Nanobody variants against yeast YML096W

The target is asparagine synthetase domain-containing protein YML096W from Saccharomyces cerevisiae.

Target sequence: YEVTSEIDLNFTSLSEVSKNLYAVLRDSVKKRVESIHPRHIENSPIAVLFSGGIDCSVIVALICEVLQENDYKCGKPVIELLNVSFENPRTGLFPSDTPDRKLSINSAKTLQNLYPNVDIKLVEVDVPYDEYLKWKPFVINLMYPKQTEMDLSIAIAFFFASRGRGFLTSLNGERTPYQRHGIVLFSGLGADELYGGYHKFANKPPHELVEELTRQINNIYDRNLNRDDKVIAHNGVEVRYPFLDEYVIKLSTAEIPINFKVNKLILRKVASQYLKLDGISSEPKRAIQFGAKSAKMTKDGNKHGTDLLKENRN

Starting nanobody, numbered sequentially along the chain: QVQLQESGGGLVQPGGSLRLSCAASGFTFSSYYMYWVRQAPEKGLEWVSTINTGGDSTFYKDSVKGRFTVSRDNAKNTLYLQMNSLKPEDAAQYYCAKGLEDHYTAFGYSSAFDYRGQGTQVTVSS

Here is the predicted structure of the unmutated complex.
């Protein structure tokens, strides 16, 4: 794939491009929902790796639209939003008190209000620091040959989220233990690489993104999928990647002007215009996939967070 | 004060060539991405070309790719646009533009640049 260098200074194509992107994204999600064996979709929840950000919220909304086209014979369809939060050993914040959890709660509430005929469950996967330490060496071994601190932070977040052991919280704040039942997980992976979601480029000239996004999308299978698939598959689930559909990638790389790919403008436009996600589309992204908080969750978190990964020799 | 002065426009026949120049002053020229943009009568601004700070990366609108070449001379604080195989649809007022320092703000609220010159007219007619 090659990312286009076109700039649309007057945004004259924004409406048409957003319409076309919505159509291919909807088709991508539809194919991936409808390819679930009918026995599974009727008897099992669909799971989503959920950070409360725009990527995963768009996927949830599109799944809901596809599910509402089909009649269920035995009640509401169920979607499990798997949200991980880590205890911060430096601040003493419990997982339930983190800013990332608050965003996820708000985004889940928005989706629940939009789709009352779908049972959308926010599964709060809380990870105490001692549980993180227990599983850290195991995840490092699973993600081999990937060895960076960023790889670890992302992989360990995905490990606990996909394991899906957490809580449902009622309106009055009461928590009930809950275990994920869905065996098919939807992931927002690819959106950052297609639509310019990385903070380091948020204030850069648009053309700095062209080479970087081209490199990232062409390498996503080796860099991201190999790491994530190994970790998530350990928990007995199959992951679906709607943003990595061939038609989504082709349209997104070739037909979307590069200035629409700064801070995910085009995806935010789709969310607000076609999916009624105005509150979510205007919020800064907080995504499980970036994993920066988990990488800094050491007792020595300032300087020594790289010790294990720096010492890895091949 | 940031100042940009375009020159080199004129009347040319289809298939002809022009070389535009942009003299820059009032800022550290070598530290910024530079842009060529154009505006036809009663049209919005259209992006034409971009060049990075060092001049080793160049970007073109698809309709001008292979016909136009952007370059810069950082020692002379000058930006250039060599335009070959000119077509009637290339007729416009051409502007050089200085980009925002190292950042581009949210979509729909700002352009890729913060200053432009007075422009130079390119007319393509038989």
């Amino acid at each position: 794939y090659e990312v286009t260098s076109e700039i649309d200074l007057n945004f004259t194509s924004l409406s048409e491009v957003s319409k076309n992107l919505y159509a291919v994204l909807r088709d991508s999600v539809k194919k991936r929902v409808e390819s679930i064996h009918p026995r599974h979709i009727e008897n099992s929840p669909i799971a989503v790796l959920f950070s409360g950000g725009i990527d995963c919220s768009v996927i949830v909304a599109l799944i809901c639209e596809v599910l509402q086209e089909n009649d269920y014979k035995c009640g509401k369809p169920v979607i499990e939003l798997l949200n991980v939060s880590f205890e911060n050993p430096r601040t003493g914040l419990f997982p339930s008190d983190t800013p990332d959890r608050k965003l996820s709660i708000n985004s889940a509430k928005t989706l629940q209000n939009l789709y009352p005929n779908v049972d959308i469950k926010l599964v709060e996967v809380d990870v105490p620091y001692d549980e993180y330490l227990k599983w850290k060496p195991f995840v490092i071994n699973l993600m081999y040959p990937k060895q960076t601190e960023m790889d670890l932070s992302i992989a360990i977040a995905f490990f606990f989220a996909s394991r899906g052991r957490g809580f449902l919280t009622s309106l009055n704040g009461e928590r009930t233990p809950y275990q994920r039942h869905g065996i098919v997980l939807f992931s927002g992976l690819g959106a950052d690489e297609l639509y310019g979601g990385y903070h380091k480029f948020a204030n850069k000239p648009p053309h700095e993104l062209v080479e970087e996004l081209t490199r990232q999308i062409n390498n996503i299978y080796d860099r991201n999928l190999n790491r994530d698939d190994k970790v998530i598959a350990h928990n007995g689930v199959e992951v679906r990647y709607p943003f990595l559909d061939e038609y989504v990638i082709k349209l997104s790389t070739a037909e979307i002007p590069i200035n629409f790919k700064v801070n995910k403008l085009i995806l935010r436009k789709v969310a607000s215009q076609y999916l009624k996600l105005d509150g979510i589309s205007s919020e800064p992204k907080r995504a499980i996939q970036f994993g920066a908080k988990s990488a800094k969750m050491t007792k020595d978190g300032n300087k020594h967070g790289t010790d294990l990964l720096k010492e890895n020799r091949n | 004060q940031v100042q940009l002065q375009e020159s080199g426009g004129g009347l040319v026949q289809p298939g002809g060539s022009l070389r535009l120049s942009c003299a820059a002053s009032g800022f550290t020229f070598s530290s910024y991405y530079m842009y060529w943009v154009r505006q036809a009568p009663e049209k919005g601004l259209e992006w034409v070309s971009t060049i990075n700070t060092g001049g080793d990366s160049t970007f073109y609108k698809d309709s001008v790719k292979g016909r136009f070449t952007v370059s810069r001379d950082n020692a002379k604080n000058t930006l250039y646009l060599q335009m070959n195989s000119l077509k009637p649809e290339d007729a416009a007022q051409y502007y050089c533009a200085k980009g925002l320092e190292d950042h581009y703000t949210a979509f729909g609220y700002s352009s890729a640049f913060d200053y432009r010159g007075q422009g130079t007219q390119v007319t393509v007619s038989s």

Every structure and binding outcome here is a computed prediction, untested by experiment.

1. What happens when D102M and F107M are made together in the binder's CDR3 loop, where D102 grazes target N203 and F107 rests against target L265? Result: The modelled interaction gets much weaker, and the starting sequence remains the working design. No reliable pose emerges, so neither edit can be singled out.

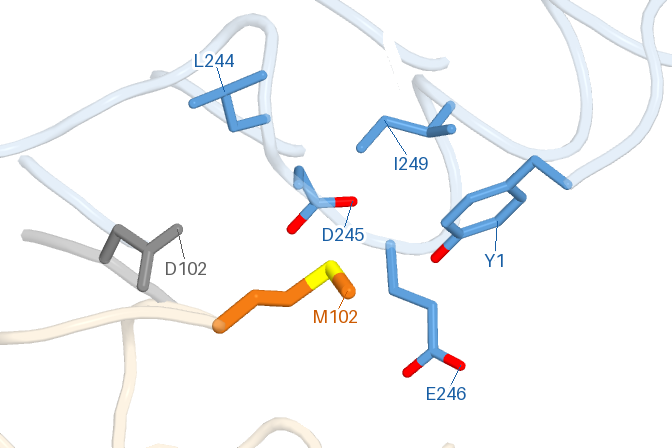
D102M near target Y1, D245 and E246, with the old binder overlaid on the new pose (old side chain gray, new orange, target blue). Each close-up shows one of several predicted models, with close polar atoms joined by dashes; only those that persist from model to model count as bonds in the text.

2. In CDR2, F59 lies against target S5 and H207. How does F59N fare? Result: Predicted affinity decreases sharply, and the edit is dropped. The binder's placement becomes uncertain; a small polar amide probably cannot replace the ring's broad packing surface.

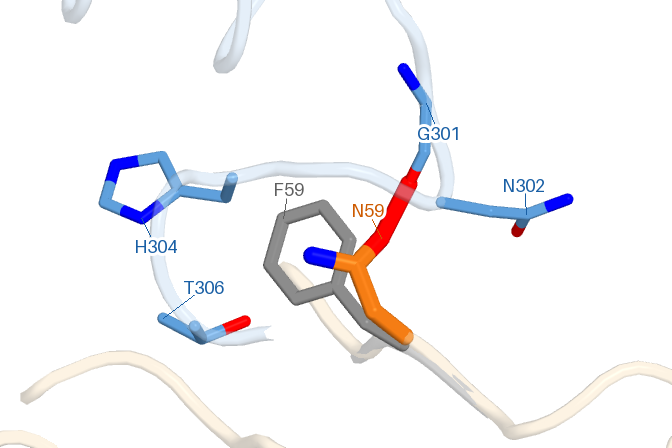
F59N, with the binders overlaid, near target G301, N302, H304 and T306.

3. Y35 in CDR1 only brushes target P205, P206 and H207. What does Y35M do? Result: It is predicted to be very damaging and is discarded. The model finds no dependable pose. Such light contacts do not explain the loss, though the tyrosine may support neighboring binder residues.

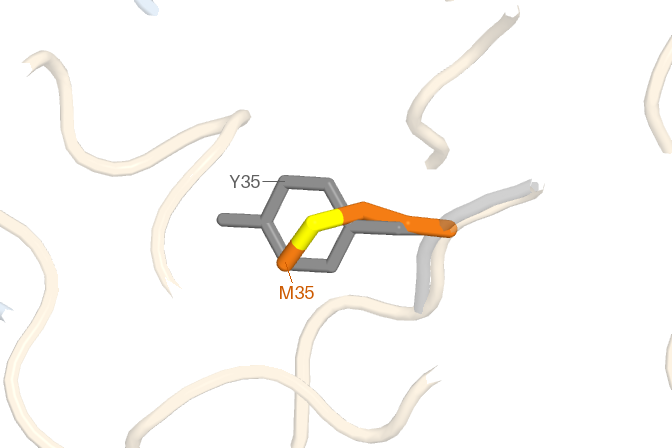
Y35M, with the binders overlaid and no target residue close enough to draw.

4. What about pairing F59Y, at the ring touching target S5 and H207, with A106W, at a CDR3 position lacking steady target contact? Result: The pair is computed to be slightly favorable, and both edits enter the working design. Y59 keeps the same partners, while W106 finds no lasting one. Binder H103 gains contact with target K204, and binder F107 with target P206. CDR3 may settle differently, but neither edit can take sole credit.

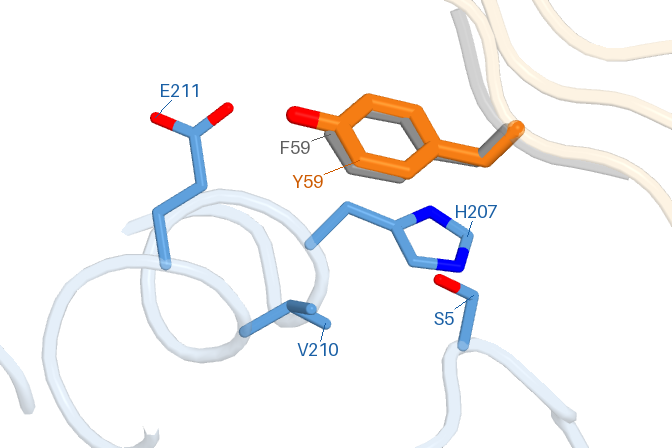
F59Y beside target S5, H207, V210 and E211.

5. H103 in CDR3 hydrogen-bonds to the backbone of target A202, N203 and K204, and lies along N203 through P205. What follows from H103E? Result: The modelled interaction gets weaker, so histidine stays. Glutamate keeps the packing but loses the hydrogen bonds, plausibly because a carboxylate cannot donate to backbone carbonyls. The pose also shifts, costing binder Y33 its packing with target E208.

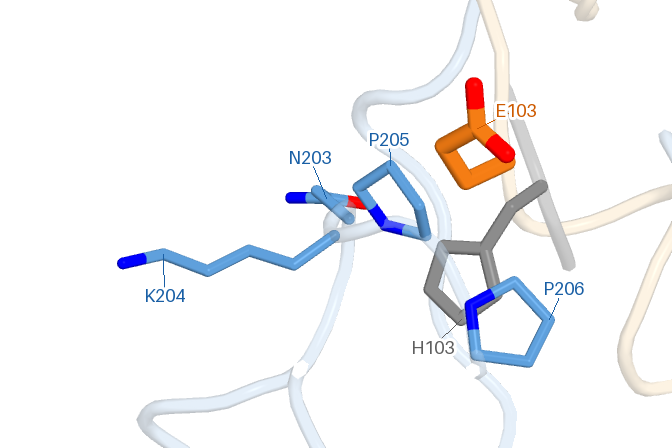
H103E, with the binders overlaid, beside target N203 through P206.

6. Y33 in CDR1 packs against target P205 and E208 and hydrogen-bonds to the latter, while binder W106 has no steady partner. How do Y33G and W106A fare together? Result: They are predicted to diminish binding greatly, and neither is kept. The pose is unresolved. Removing the tyrosine's ring and hydroxyl is a likely cause, although this trial cannot separate the edits.

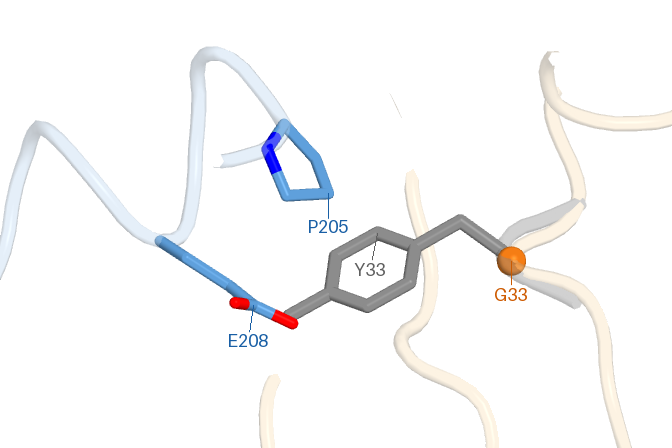
Y33G beside target P205 and E208.

7. Y104 in CDR3 leans on target V262. What is the effect of Y104V? Result: Predicted affinity decreases, and tyrosine is retained. Valine touches target A202 through P206, and binder W106 reaches target N259 and V262, but binder H103 loses its packing along N203 through P205. The new contacts apparently fail to repay that loss.

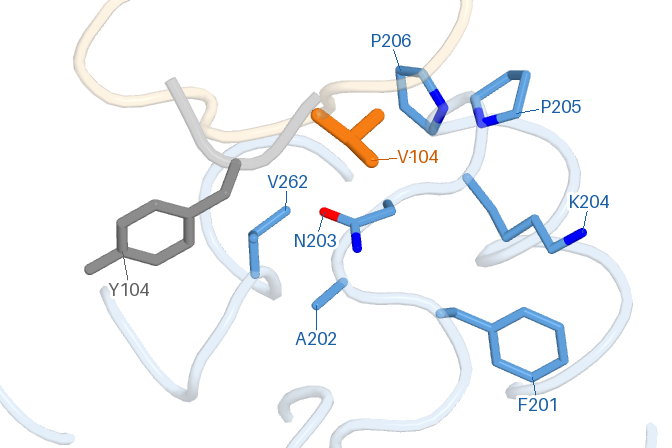
Y104V beside target F201 through P206 and V262.

8. Binder Y35 now just skims target P205. What does a positive charge do here, in Y35K? Result: The edit is computed to be highly unfavorable and is set aside. No trustworthy pose remains. Since methionine also fares badly, this position may need an aromatic ring's shape.

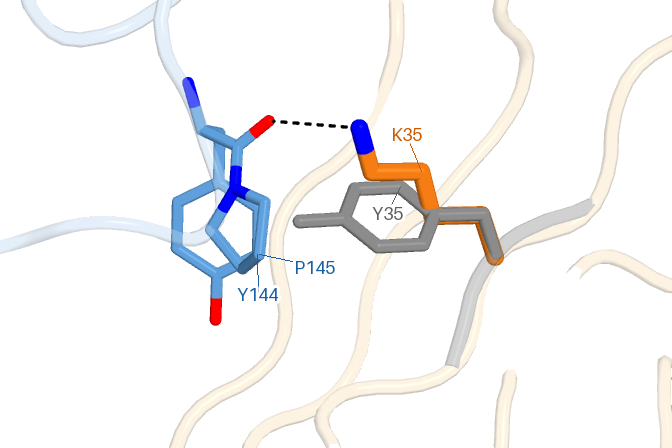
Y35K, with the binders overlaid, near target Y144 and P145.

9. T50 in CDR2 both touches and hydrogen-bonds to target H207. How does another polar side chain compare, in T50N? Result: The modelled interaction gets far weaker, leaving the working design unchanged. Without a settled pose the reason is uncertain, but threonine's compact, branched shape may matter alongside its polarity.

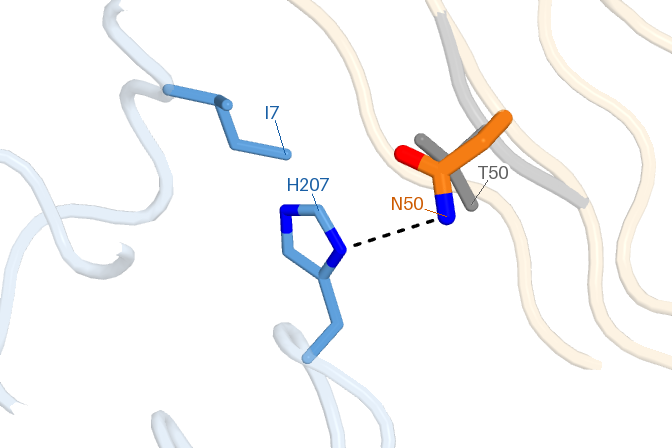
T50N, with the binders overlaid, near target I7 and H207.

10. Binder H103 still hydrogen-bonds to the target backbone at A202 through K204 and packs along N203 through P205. What does H103Y bring? Result: It is predicted to boost binding and joins the working design. Y103 contacts target A202 and V262 and forms a backbone-to-backbone hydrogen bond with A202, while binder F107 leaves target P206 and N259. Taken with H103E, this suggests that an uncharged aromatic ring suits this target loop.

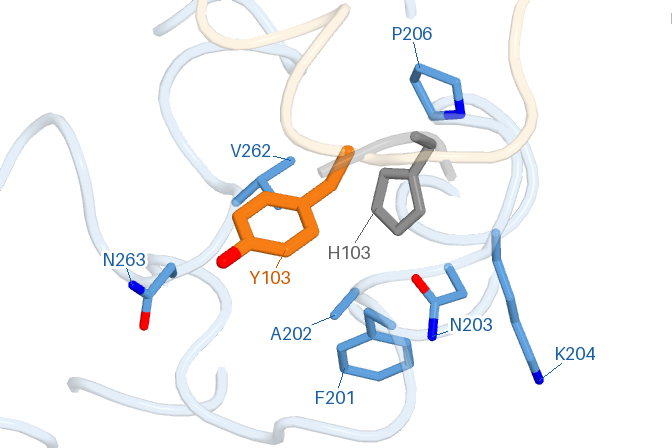
H103Y beside target A202, N203, K204 and V262.

11. Binder F107 now sits against target V262. What does F107M do alone? Result: It is predicted to be tolerated, with essentially no change, and is not adopted. Methionine meets target A202, V262 and N263 in a shifted pose, while binder Y103 trades its backbone hydrogen bond from A202 to N203. Gains and losses seem to cancel. This casts suspicion on D102M in trial 1, although the surrounding sequence differs.

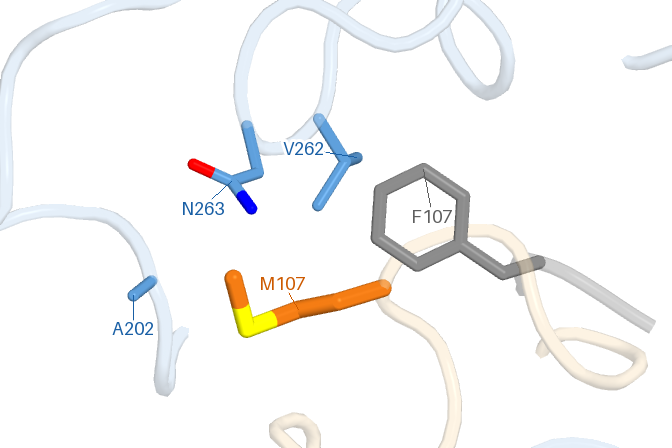
F107M, with the binders overlaid, beside target A202, V262 and N263.

12. A112 in CDR3 scarcely reaches target L9. What comes of A112P? Result: Predicted affinity increases greatly, and proline is carried forward. P112 nestles against target P206 as the pose shifts. Binder Y59 moves from target S5 to E211, and binder Y103 from target A202 to N203 and K204. Proline probably supplies nonpolar packing while restricting CDR3 to a useful shape.

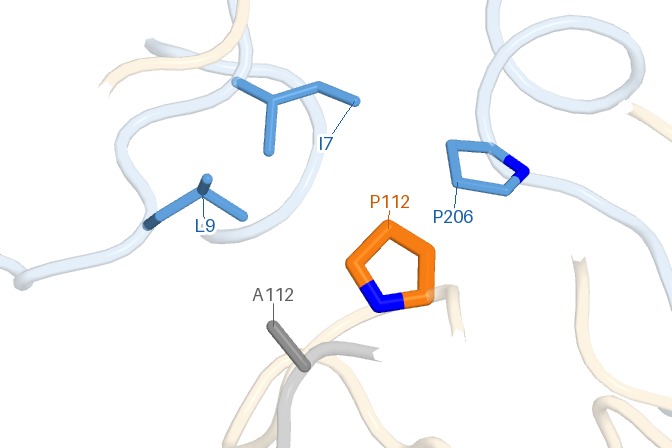
A112P, with the binders overlaid, beside target I7, L9 and P206.

13. In this pose, binder F107 makes only glancing contact with target V262, N263 and L265. How does F107S compare? Result: It is predicted to be slightly advantageous and is kept. Serine brushes V262 and L265, so the contacts offer little explanation; the large ring appears dispensable here.

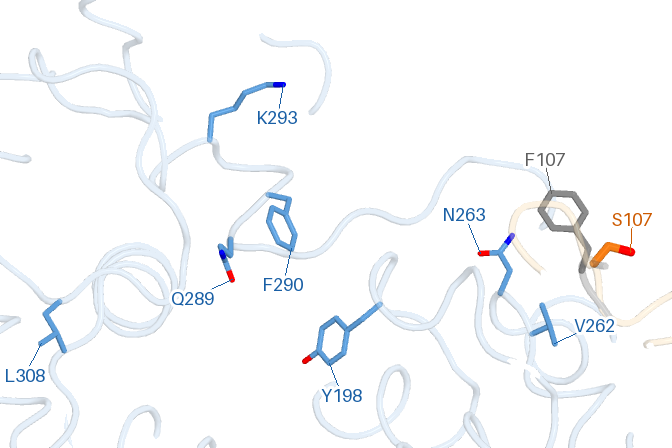
F107S near target Y198, V262, N263 and F290.

14. Binder W106 now spans target P206, N259 and V262. What happens with W106I? Result: The edit is computed to be unfavorable, so tryptophan stays. Isoleucine merely grazes target N263, and binder Y103 loses its packing along target N203 through P205. Despite new contacts elsewhere, a smaller hydrophobic group seems unable to replace the broad indole ring.

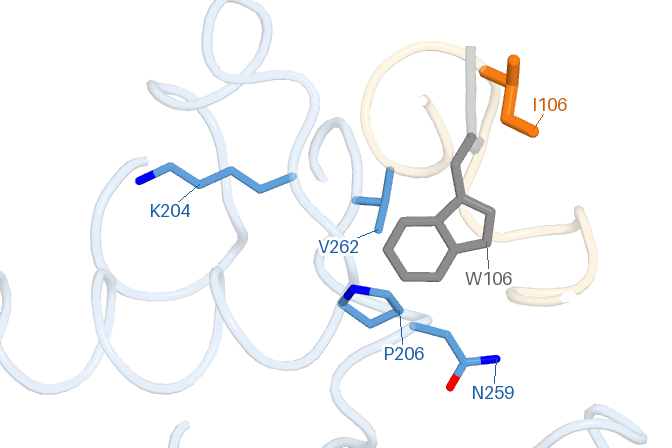
W106I near target K204, P206, N259 and V262.

15. The backbone of G108 in CDR3 hydrogen-bonds to target N259. What does adding a side chain do, in G108Q? Result: It is predicted to diminish binding, and glycine remains. That hydrogen bond disappears, and glutamine only skirts target N263, T306 and D307, although binder Y104 gains contact with D307. Glycine may permit a close approach or backbone bend that glutamine cannot.

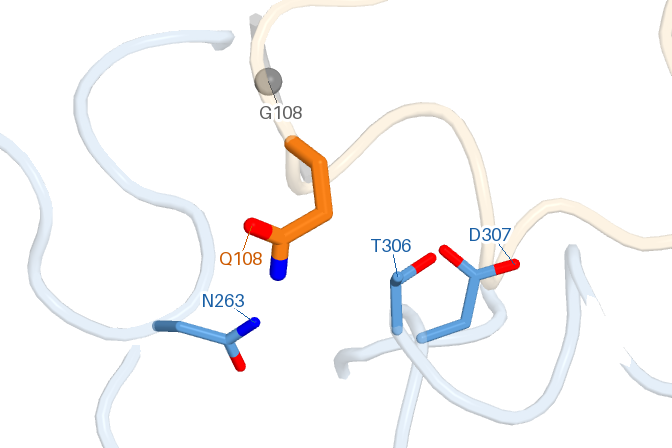
G108Q, with the binders overlaid, near target N263, T306 and D307.

16. Binder T50 still touches and hydrogen-bonds to target H207. How does T50N fare in the present working design? Result: The modelled interaction gets weaker, and threonine is kept. Asparagine preserves a hydrogen bond but loses the packing; binder L45 also loses packing with target L9, and binder Y59 with target E211. Both T50N trials suggest that shape matters as well as hydrogen bonding.

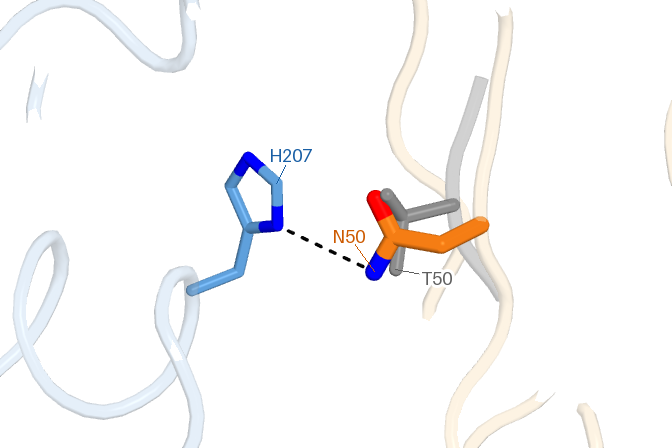
T50N beside target H207.

The best design overall comes from trial 13. It carries F59Y, H103Y, A106W, F107S and A112P, and is predicted to bind far more strongly than the start, through a confidently modelled interface.

Final sequence: QVQLQESGGGLVQPGGSLRLSCAASGFTFSSYYMYWVRQAPEKGLEWVSTINTGGDSTYYKDSVKGRFTVSRDNAKNTLYLQMNSLKPEDAAQYYCAKGLEDYYTWSGYSSPFDYRGQGTQVTVSS

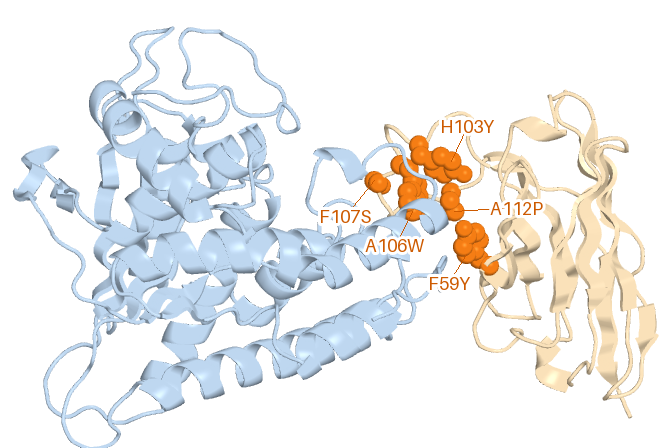
The final complex, with the target pale blue, the binder pale orange and side chains that differ from the start as orange spheres.

What does this target want from a binder? The predictions favor rings around target N203 through E211. Binder Y33 and Y59 combine packing with hydrogen bonds to target E208 and E211, respectively, while compact T50 fits against target H207. In CDR3, aromatic Y103 and W106 and rigid P112 converge on target P206, with Y104 meeting target N203 and the G108 backbone bonding to target N259. Binder position 107 can be small and polar.

Other modelled contacts go untested by these edits. Binder L45, W47 and F113 gather around target L9, binder Y109 covers target F11 and L265, and binder K61 forms a salt bridge with target E6.

The predictions disfavor asparagine at binder position 50 or 59, glutamate at 103, smaller aliphatic residues at 104 or 106, and glutamine at 108. They also favor keeping Y35, a reminder that a residue with little target contact is not necessarily free to change.